Nanobody substitutions against a bacterial GNAT family N-acetyltransferase

The target is a bacterial GNAT family N-acetyltransferase, with this sequence: MRYNQFNQPIGEGLEAFNLPPNPEVTVLNGQYCRLEKLSEHHIDDLYNHFSLDDDAPNWTYLSEEPVKDKDEFKQYINNQINSQDPYFMAIINQDTNEVLGEFSLLRINPNDASIEVGHIHFSNALKQTRIATDAHYLLASYVFETLGYRRYEWKCDDLNKPSMKSAKRLGFTYEGTFRQHKIYKTRNRNTAWFSMLDSEWPHIKQQYERWLSLSNFDINGQQFERLNIQ

The starting nanobody, numbered sequentially and not by an antibody scheme, is: EVQLVESGGGLVQPGGSLRLSCAASDYAFNFGIMGWYRQAPGKGREFVAAILKDGSTDYADSVKGRFTISRDNSKNTVYLQMNSLRAEDTAVYYCAAWRILPPYDTYWGQGTQVTVSS

Co-folded model of the target and the binder:
Amino acid sequence: MRYNQFNQPIGEGLEAFNLPPNPEVTVLNGQYCRLEKLSEHHIDDLYNHFSLDDDAPNWTYLSEEPVKDKDEFKQYINNQINSQDPYFMAIINQDTNEVLGEFSLLRINPNDASIEVGHIHFSNALKQTRIATDAHYLLASYVFETLGYRRYEWKCDDLNKPSMKSAKRLGFTYEGTFRQHKIYKTRNRNTAWFSMLDSEWPHIKQQYERWLSLSNFDINGQQFERLNIQ
Amino acid sequence: EVQLVESGGGLVQPGGSLRLSCAASDYAFNFGIMGWYRQAPGKGREFVAAILKDGSTDYADSVKGRFTISRDNSKNTVYLQMNSLRAEDTAVYYCAAWRILPPYDTYWGQGTQVTVSS
């Protein structure tokens, strides 16, 4: 505990900490997937997944309703392409080169060294696969190791129980729920807040790498051990 | 058309070496994972080694340090270099190609016999 000149307790000093830059990466290559900065050549694959009737439930906790018209969908994605915050990335199967989903880095705050992963839209083909975890591994590695952020955030509607489970599984720590935090789609949102810290990342990274090992999966894609972050 | 054809099996003394080859059709060679399984008499198929398109590899504990998997993209071929062979390595060795995502279609070669005996 350190104190100021008035005997008031103050936080630990960060005089040696160098503030991180904004995201600018165009490609991150992983074992099972790669992440690319969202661009026009991703649109067709995303449309083929996101316009399906059985993808409609994946839009529930997004700010948008499902976009079925292809010209409207192109505009929807082009707006994302042109955005710097959120900074959107496509998630691509290294096996097939198929684009399976997207997510972003947002609320990018270099001065506080804090950043959020959000606007997560995984197709049904991506959800609950090792590619989904590899995508999160690549993005978190970029945030902590390349950019040097201190705090990596995950937020969701507190009714979005699958998202809350994902955050915990991926090593995010629950911090609380902001009551009546937002109105969206003419309804209430209480927002659950989660975080991961730079001091935690070396251990969390090790667990991701162990879980993602080829030896953790049988030929039918079944994991031998669950991802277990203490 | 999916085709996987193994070769290079045979009889070898303990401590010897063999190199297995798996020639693959273009379709099979573009699967996310290629590798080797083996089956000893009276046992199920056991994982041996795998290699991804990016060259990443993994091995069963029983073969680490003795076996090396590799791929040659120009020949659509995956290799298994087996060194310091033991009697326990006696099995039919199967080349396989499988997917990272569902559907988990697995394609198998016909197998090649490896026998380690003095």
């Amino acid at each position: 505990m350190r104190y100021n000149q008035f005997n008031q307790p103050i936080g630990e000093g960060l005089e040696a900490f160098n503030l991180p830059p904004n995201p600018e990466v165009t490609v991150l290559n992983g074992q099972y997937c790669r992440l690319e900065k969202l661009s026009e050549h991703h649109i067709d694959d995303l449309y083929n997944h996101f316009s399906l009737d059985d993808d409609a439930p994946n839009w529930t906790y997004l700010s948008e309703e499902p976009v079925k018209d292809k010209d409207e969908f192109k505009q929807y994605i082009n707006n994302q392409i042109n955005s710097q915050d959120p900074y959107f990335m496509a998630i691509i199967n290294q096996d097939t080169n198929e684009v399976l989903g997207e997510f972003s880095l947002l609320r990018i705050n270099p001065n506080d060294a804090s950043i959020e992963v959000g606007h997560i839209h995984f197709s049904n083909a991506l959800k609950q696969t090792r590619i989904a975890t590899d995508a999160h591994y690549l993005l978190a590695s970029y945030v902590f190791e390349t950019l040097g952020y201190r705090r990596y955030e995950w937020k969701c509607d507190d009714l979005n129980k699958p998202s809350m489970k994902s955050a915990k599984r991926l090593g995010f720590t629950y911090e609380g729920t902001f009551r009546q935090h937002k109105i969206y789609k003419t309804r209430n949102r209480n927002t659950a807040w989660f975080s991961m810290l730079d001091s935690e990342w070396p251990h969390i990274k090790q667990q991701y790498e162990r879980w993602l090992s080829l030896s953790n999966f049988d030929i039918n894609g079944q994991q031998f051990e669950r991802l277990n972050i203490q | 058309e999916v085709q996987l054809v193994e070769s290079g099996g045979g009889l070898v003394q303990p401590g010897g070496s063999l190199r297995l080859s798996c020639a693959a059709s273009d379709y099979a060679f573009n699967f996310g994972i290629m590798g080797w399984y083996r089956q000893a008499p009276g046992k199920g198929r056991e994982f041996v080694a795998a290699i991804l398109k990016d060259g990443s590899t993994d091995y069963a504990d029983s073969v680490k340090g003795r076996f090396t998997i590799s791929r040659d993209n120009s020949k659509n071929t995956v290799y298994l270099q087996m060194n310091s062979l033991r009697a326990e390595d006696t099995a039919v060795y199967y080349c396989a190609a499988w997917r990272i995502l569902p559907p988990y279609d697995t394609y198998w070669g016909q197998g090649t016999q490896v026998t380690v005996s003095s």

All structures are computed, and effects on binding are inferred from the modelled interfaces, not measured.

The first variant, T57A+Y59F in CDR2, raises predicted affinity greatly over the starting design. Neither original residue has a steady contact with the target. Afterwards A57 only grazes target L214, and F59 still has no lasting partner. Both substitutions remove a hydroxyl group, but the contacts do not explain the gain, and neither can be credited alone. This variant becomes the parent, the design on which further substitutions are made.

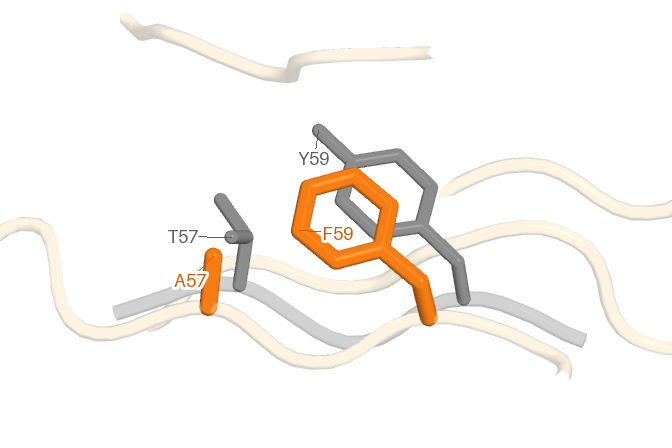
T57A+Y59F, with old side chains gray and new ones orange; target residues, blue in other close-ups, are too distant to be drawn. Each close-up shows one of several predicted models, with close polar atoms joined by dashes; the text goes by what most predictions agree on, which may be fewer bonds.

T106P in CDR3 is predicted to destabilize the complex severely relative to the parent. Threonine and proline both rest against target I219, so the contact itself survives. Proline restricts the backbone and lacks an amide hydrogen, and the loop may not tolerate that here. The parent keeps T106.

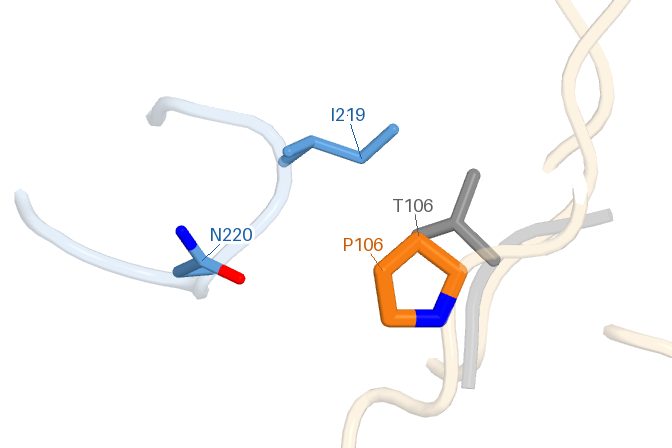
T106P, shown with target I219 and N220.

With I33L in CDR1, predicted affinity falls steeply. In the parent, I33 lies against target L214, whereas the variant cannot be placed reliably on the target. The two side chains are equal in size and similarly hydrophobic, which suggests that the β-branched shape of isoleucine matters, either for meeting L214 or for supporting the binder's own loop.

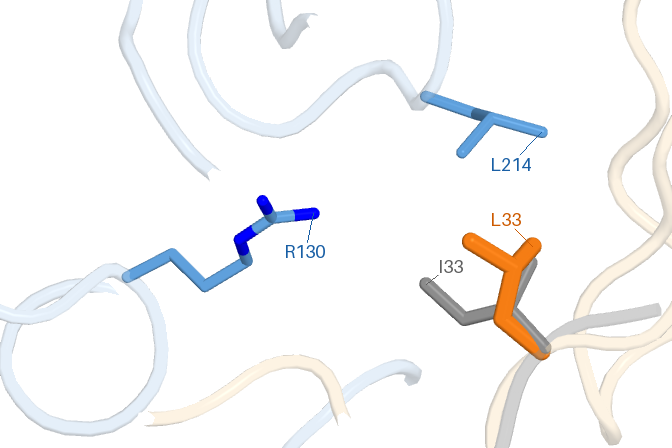
I33L, shown with target R130 and L214.

R99I in CDR3 also brings a large fall in predicted affinity. The parent's arginine forms a salt bridge with target D95, which isoleucine cannot do, and the variant has no dependable binding mode. A hydrophobic side chain is plausibly a poor neighbor for that carboxylate, although the loss cannot be assigned to the salt bridge alone.

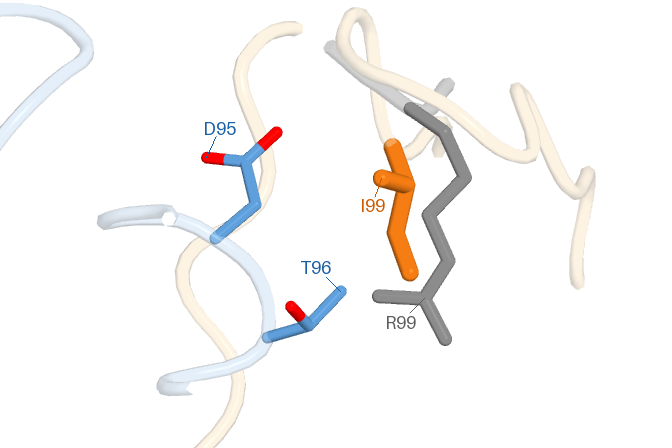
R99I with target D95 and T96.

T106A leaves predicted affinity essentially unchanged. Alanine keeps the contact with target I219, so the threonine hydroxyl appears dispensable, which fits a backbone explanation for the proline result. Elsewhere, binder R99 loses its salt bridge to target D95, and binder I100 loses its packing and backbone hydrogen bond to the same residue, without evident cost. The substitution is not carried forward.

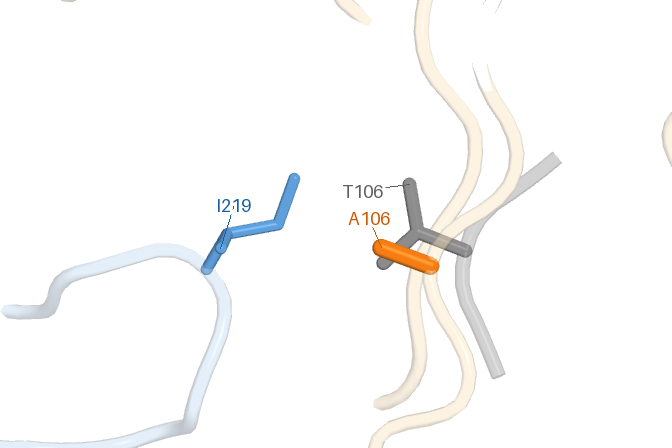
T106A beside target I219.

G32V+A50V, spanning CDR1 and CDR2, is predicted to destabilize the complex greatly. In the parent, the backbone of G32 hydrogen-bonds to target D95 and A50 lightly brushes target L214. The variant yields no trustworthy placement. Both positions may have little room for a branched side chain, but their effects cannot be separated.

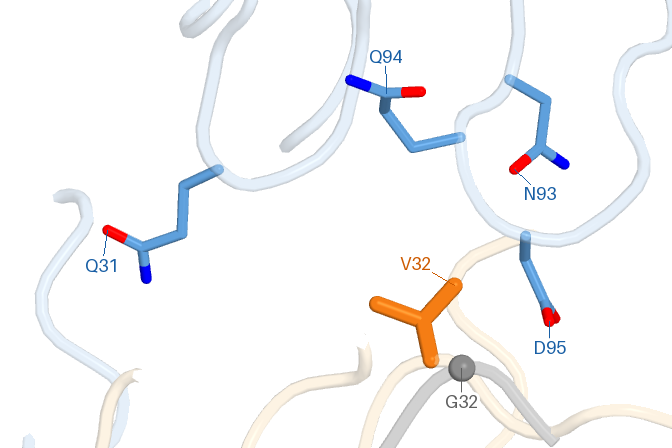
The G32V substitution with target Q31, N93, Q94 and D95.

Predicted affinity rises with S56R in CDR2. Serine makes only glancing contact with target Q31 and L214. Arginine lies along target G30 and Q31 and hydrogen-bonds to the backbone of target N29. Its length probably lets it use a stretch of the target that serine hardly reaches, with the aliphatic stem providing packing and the guanidinium group a hydrogen bond donor. S56R joins the parent.

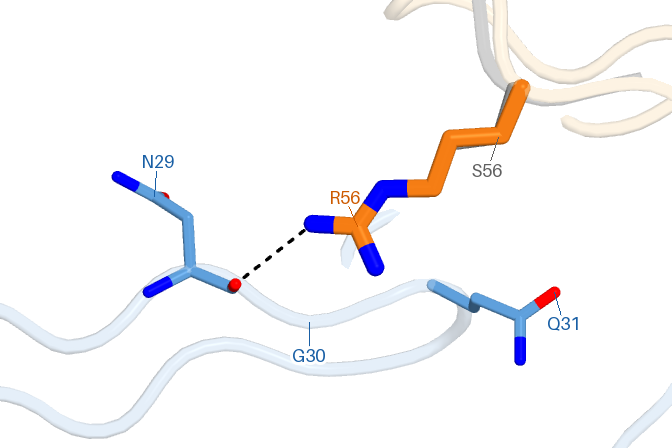
S56R with target N29, G30 and Q31.

D58L, also in CDR2, makes predicted affinity fall far below that of the new parent. Aspartate sits against target L214 and S215 and hydrogen-bonds to both the backbone and the side chain of S215. Leucine retains only the L214 contact. Binder I33 also loses target L214, binder L52 loses target Y32, and binder I100 loses its backbone hydrogen bond to target D95. The aspartate's polar bonds may therefore help position the wider interface.

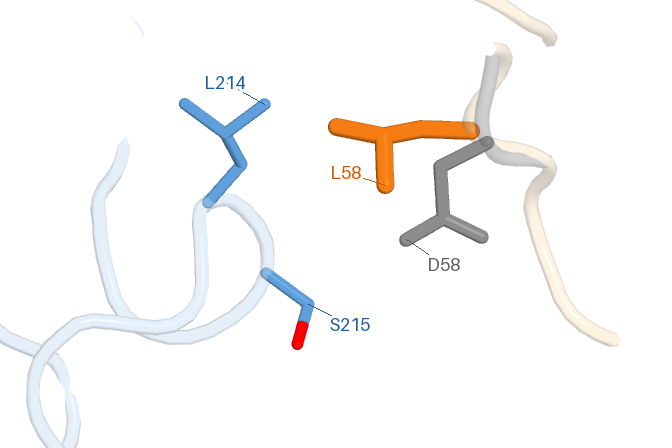
D58L with target L214 and S215, the old binder laid onto the new pose.

F31H in CDR1 is predicted to stabilize the complex. Phenylalanine and histidine each make only marginal contact with target D95. A smaller, polar ring may be better suited to the surroundings of a carboxylate, but no new contact at this position accounts for the gain. F31H is kept, so the parent now carries it along with S56R, T57A and Y59F.

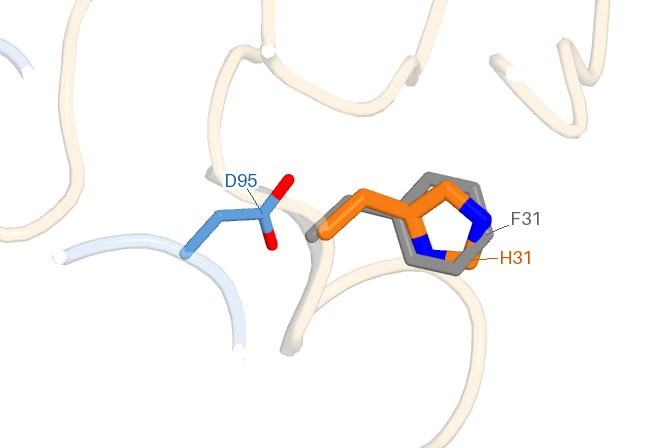
F31H beside target D95.

For L101V in CDR3, predicted affinity falls sharply. Valine contacts target T129 and I131 just as leucine does, but the neighboring binder residues suffer: R99 and I100 no longer lie against target D95, and the I100 backbone hydrogen bond to it disappears. The shorter side chain may shift the loop in reaching its partners. Similar D95 contacts are lost harmlessly in T106A, however, so they are unlikely to be the whole explanation.

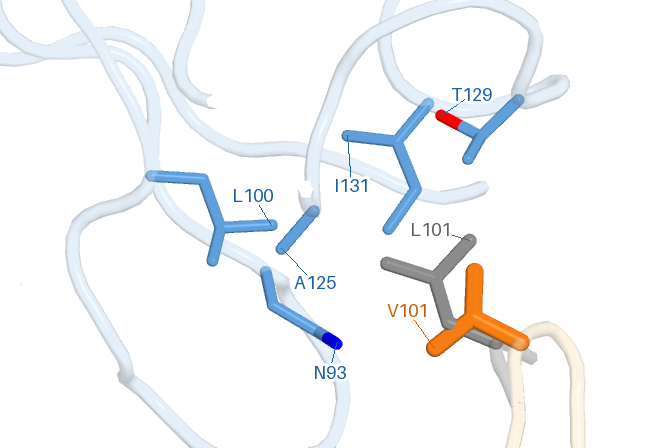
L101V with target N93, L100, A125, T129 and I131.

The pair G32E+L52F is predicted to destabilize the complex strongly. Binder E32 gives up glycine's backbone hydrogen bond to target D95, bonds to target N93 instead, and presses its negative charge close to D95. Binder F52 keeps leucine's contacts with target Q31, Y32 and L214. Around them, binder R56 and D58 gain hydrogen bonds to target Q31, and binder F47 gains contact with target L214 as binder A50 loses it. Binder K53 and R56 lose their bonds to the target backbone at D95 and N29, respectively. Charge repulsion is a plausible cause, though the bulkier ring may contribute.

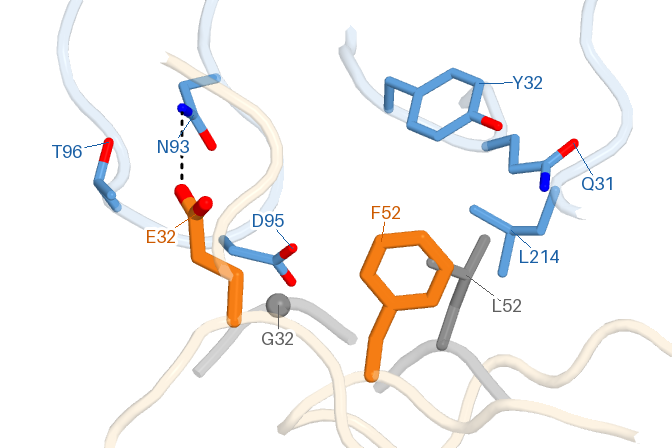
G32E+L52F with target Q31, Y32, N93, D95, T96 and L214.

L52Q on its own produces a large drop in predicted affinity. Glutamine hydrogen-bonds to the backbone and side chain of target Q31 and stays against target L214, but loses leucine's packing with target Q31 and Y32. Binder I33 and A50 also come away from L214, and binder G32 loses its bond to target D95. The new hydrogen bonds apparently cannot replace a nonpolar side chain in this hydrophobic cluster.

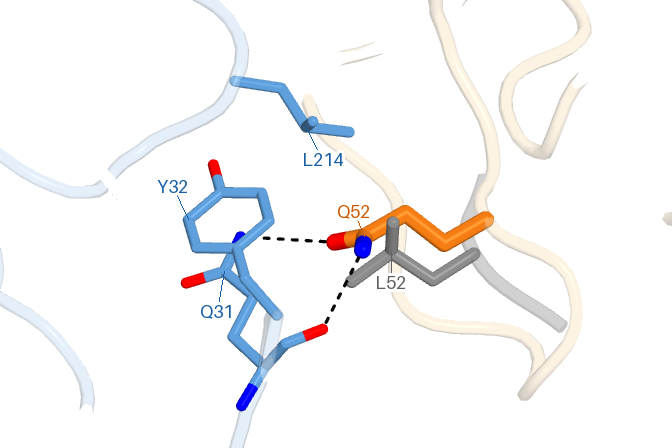
L52Q with target Q31, Y32 and L214.

With L101M, predicted affinity falls. Methionine keeps target I131 but exchanges target T129 for target L100 and A125. The backbone of binder I100 bonds to target R130 in place of D95, and binder R56 loses its bond to target N29. Taken with the larger penalty for valine, this suggests that the site favors leucine's particular length and shape, and that hydrophobicity is not enough.

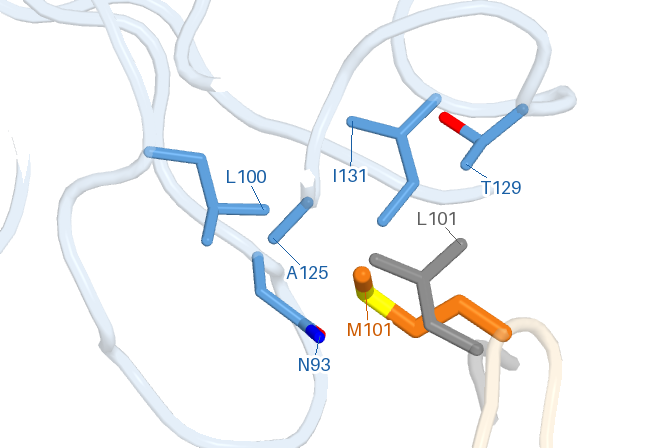
L101M with target N93, L100, A125, T129 and I131.

A50F+D58H in CDR2 is predicted to destabilize the complex by a wide margin. In the parent, A50 sits against target L214, while D58 hydrogen-bonds to the backbone of target L214 and S215 and to the S215 side chain. The variant has no reliable modelled position. Crowding by the rings and loss of the carboxylate are both plausible causes, and the pair does not distinguish them.

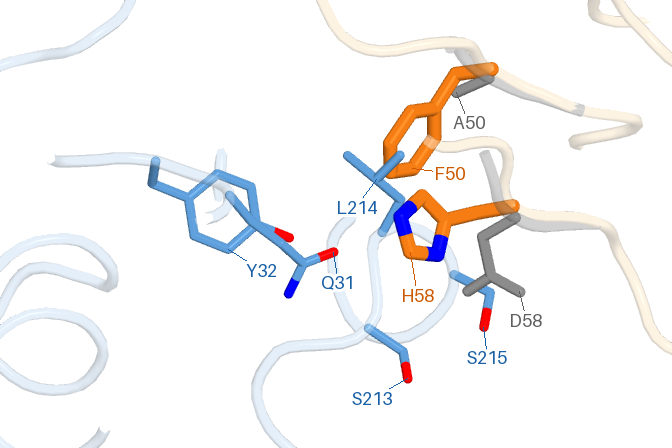
A50F+D58H laid onto the earlier design's pose, with target Q31, Y32, S213, L214 and S215.

W98R in CDR3 lowers predicted affinity drastically. Like tryptophan, arginine contacts target I219, and it adds hydrogen bonds to the backbone of target F217 and D218. It also brings a positive charge near target R130, and binder R56 loses its bond to target N29. Repulsion and the loss of the broad indole surface probably outweigh the added bonds.

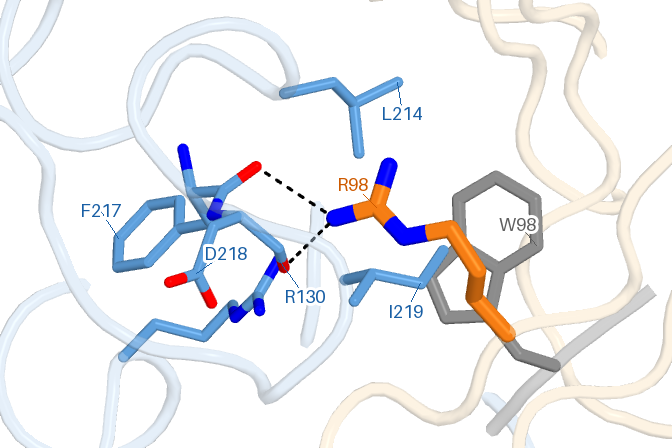
W98R with target R130, L214, F217, D218 and I219.

W98Q is predicted to destabilize the complex as well, though less than W98R. Glutamine stays against target I219 and hydrogen-bonds to its backbone, while binder Y104 loses its bond to the backbone of target N220. A penalty even for a neutral replacement suggests that the large aromatic ring itself is useful, with arginine's charge perhaps an added cost. The parent keeps W98.

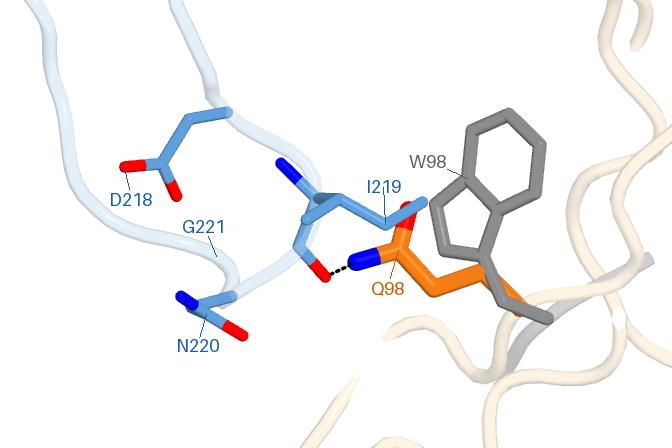
W98Q with target D218, I219, N220 and G221.

The best design overall is F31H+S56R+T57A+Y59F, with a confidently modelled interface and predicted affinity far above that of the start. Its sequence is: EVQLVESGGGLVQPGGSLRLSCAASDYAFNHGIMGWYRQAPGKGREFVAAILKDGRADFADSVKGRFTISRDNSKNTVYLQMNSLRAEDTAVYYCAAWRILPPYDTYWGQGTQVTVSS

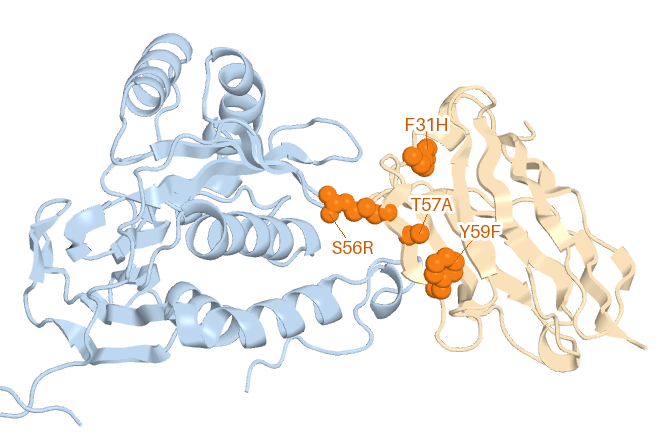
The whole final complex, with the target pale blue, the binder pale orange and the side chains of F31H+S56R+T57A+Y59F as orange spheres.

Against this target, the predictions favor closely fitted hydrophobic side chains bordered by specific polar contacts. Binder I33, A50 and L52 gather around target L214, with isoleucine preferred at 33 and nonpolar leucine at 52. Binder I100 and L101 cover target I131, and leucine does better at 101 than valine or methionine. Binder Y37, W98, T106 and W108 surround target I219, where position 98 favors the large aromatic ring and 106 accepts threonine or alanine.

Among polar contacts, the predictions favor binder D58 bonding to target L214 and S215, a long R56 reaching target N29 to Q31, and positive charge near target D95, supplied by binder K53 and R99 alongside backbone bonds from G32 and I100. They also favor binder H31 and the A57 and F59 pair, for reasons the contacts leave open. They disfavor proline at 106, hydrophobic replacements at 58 or 99, and trading packing for hydrogen bonds at 52 or 98. Like charges near target D95 or R130 also look unfavorable, as does added bulk at binder 32 or 50, although the evidence at those two positions comes only from paired substitutions.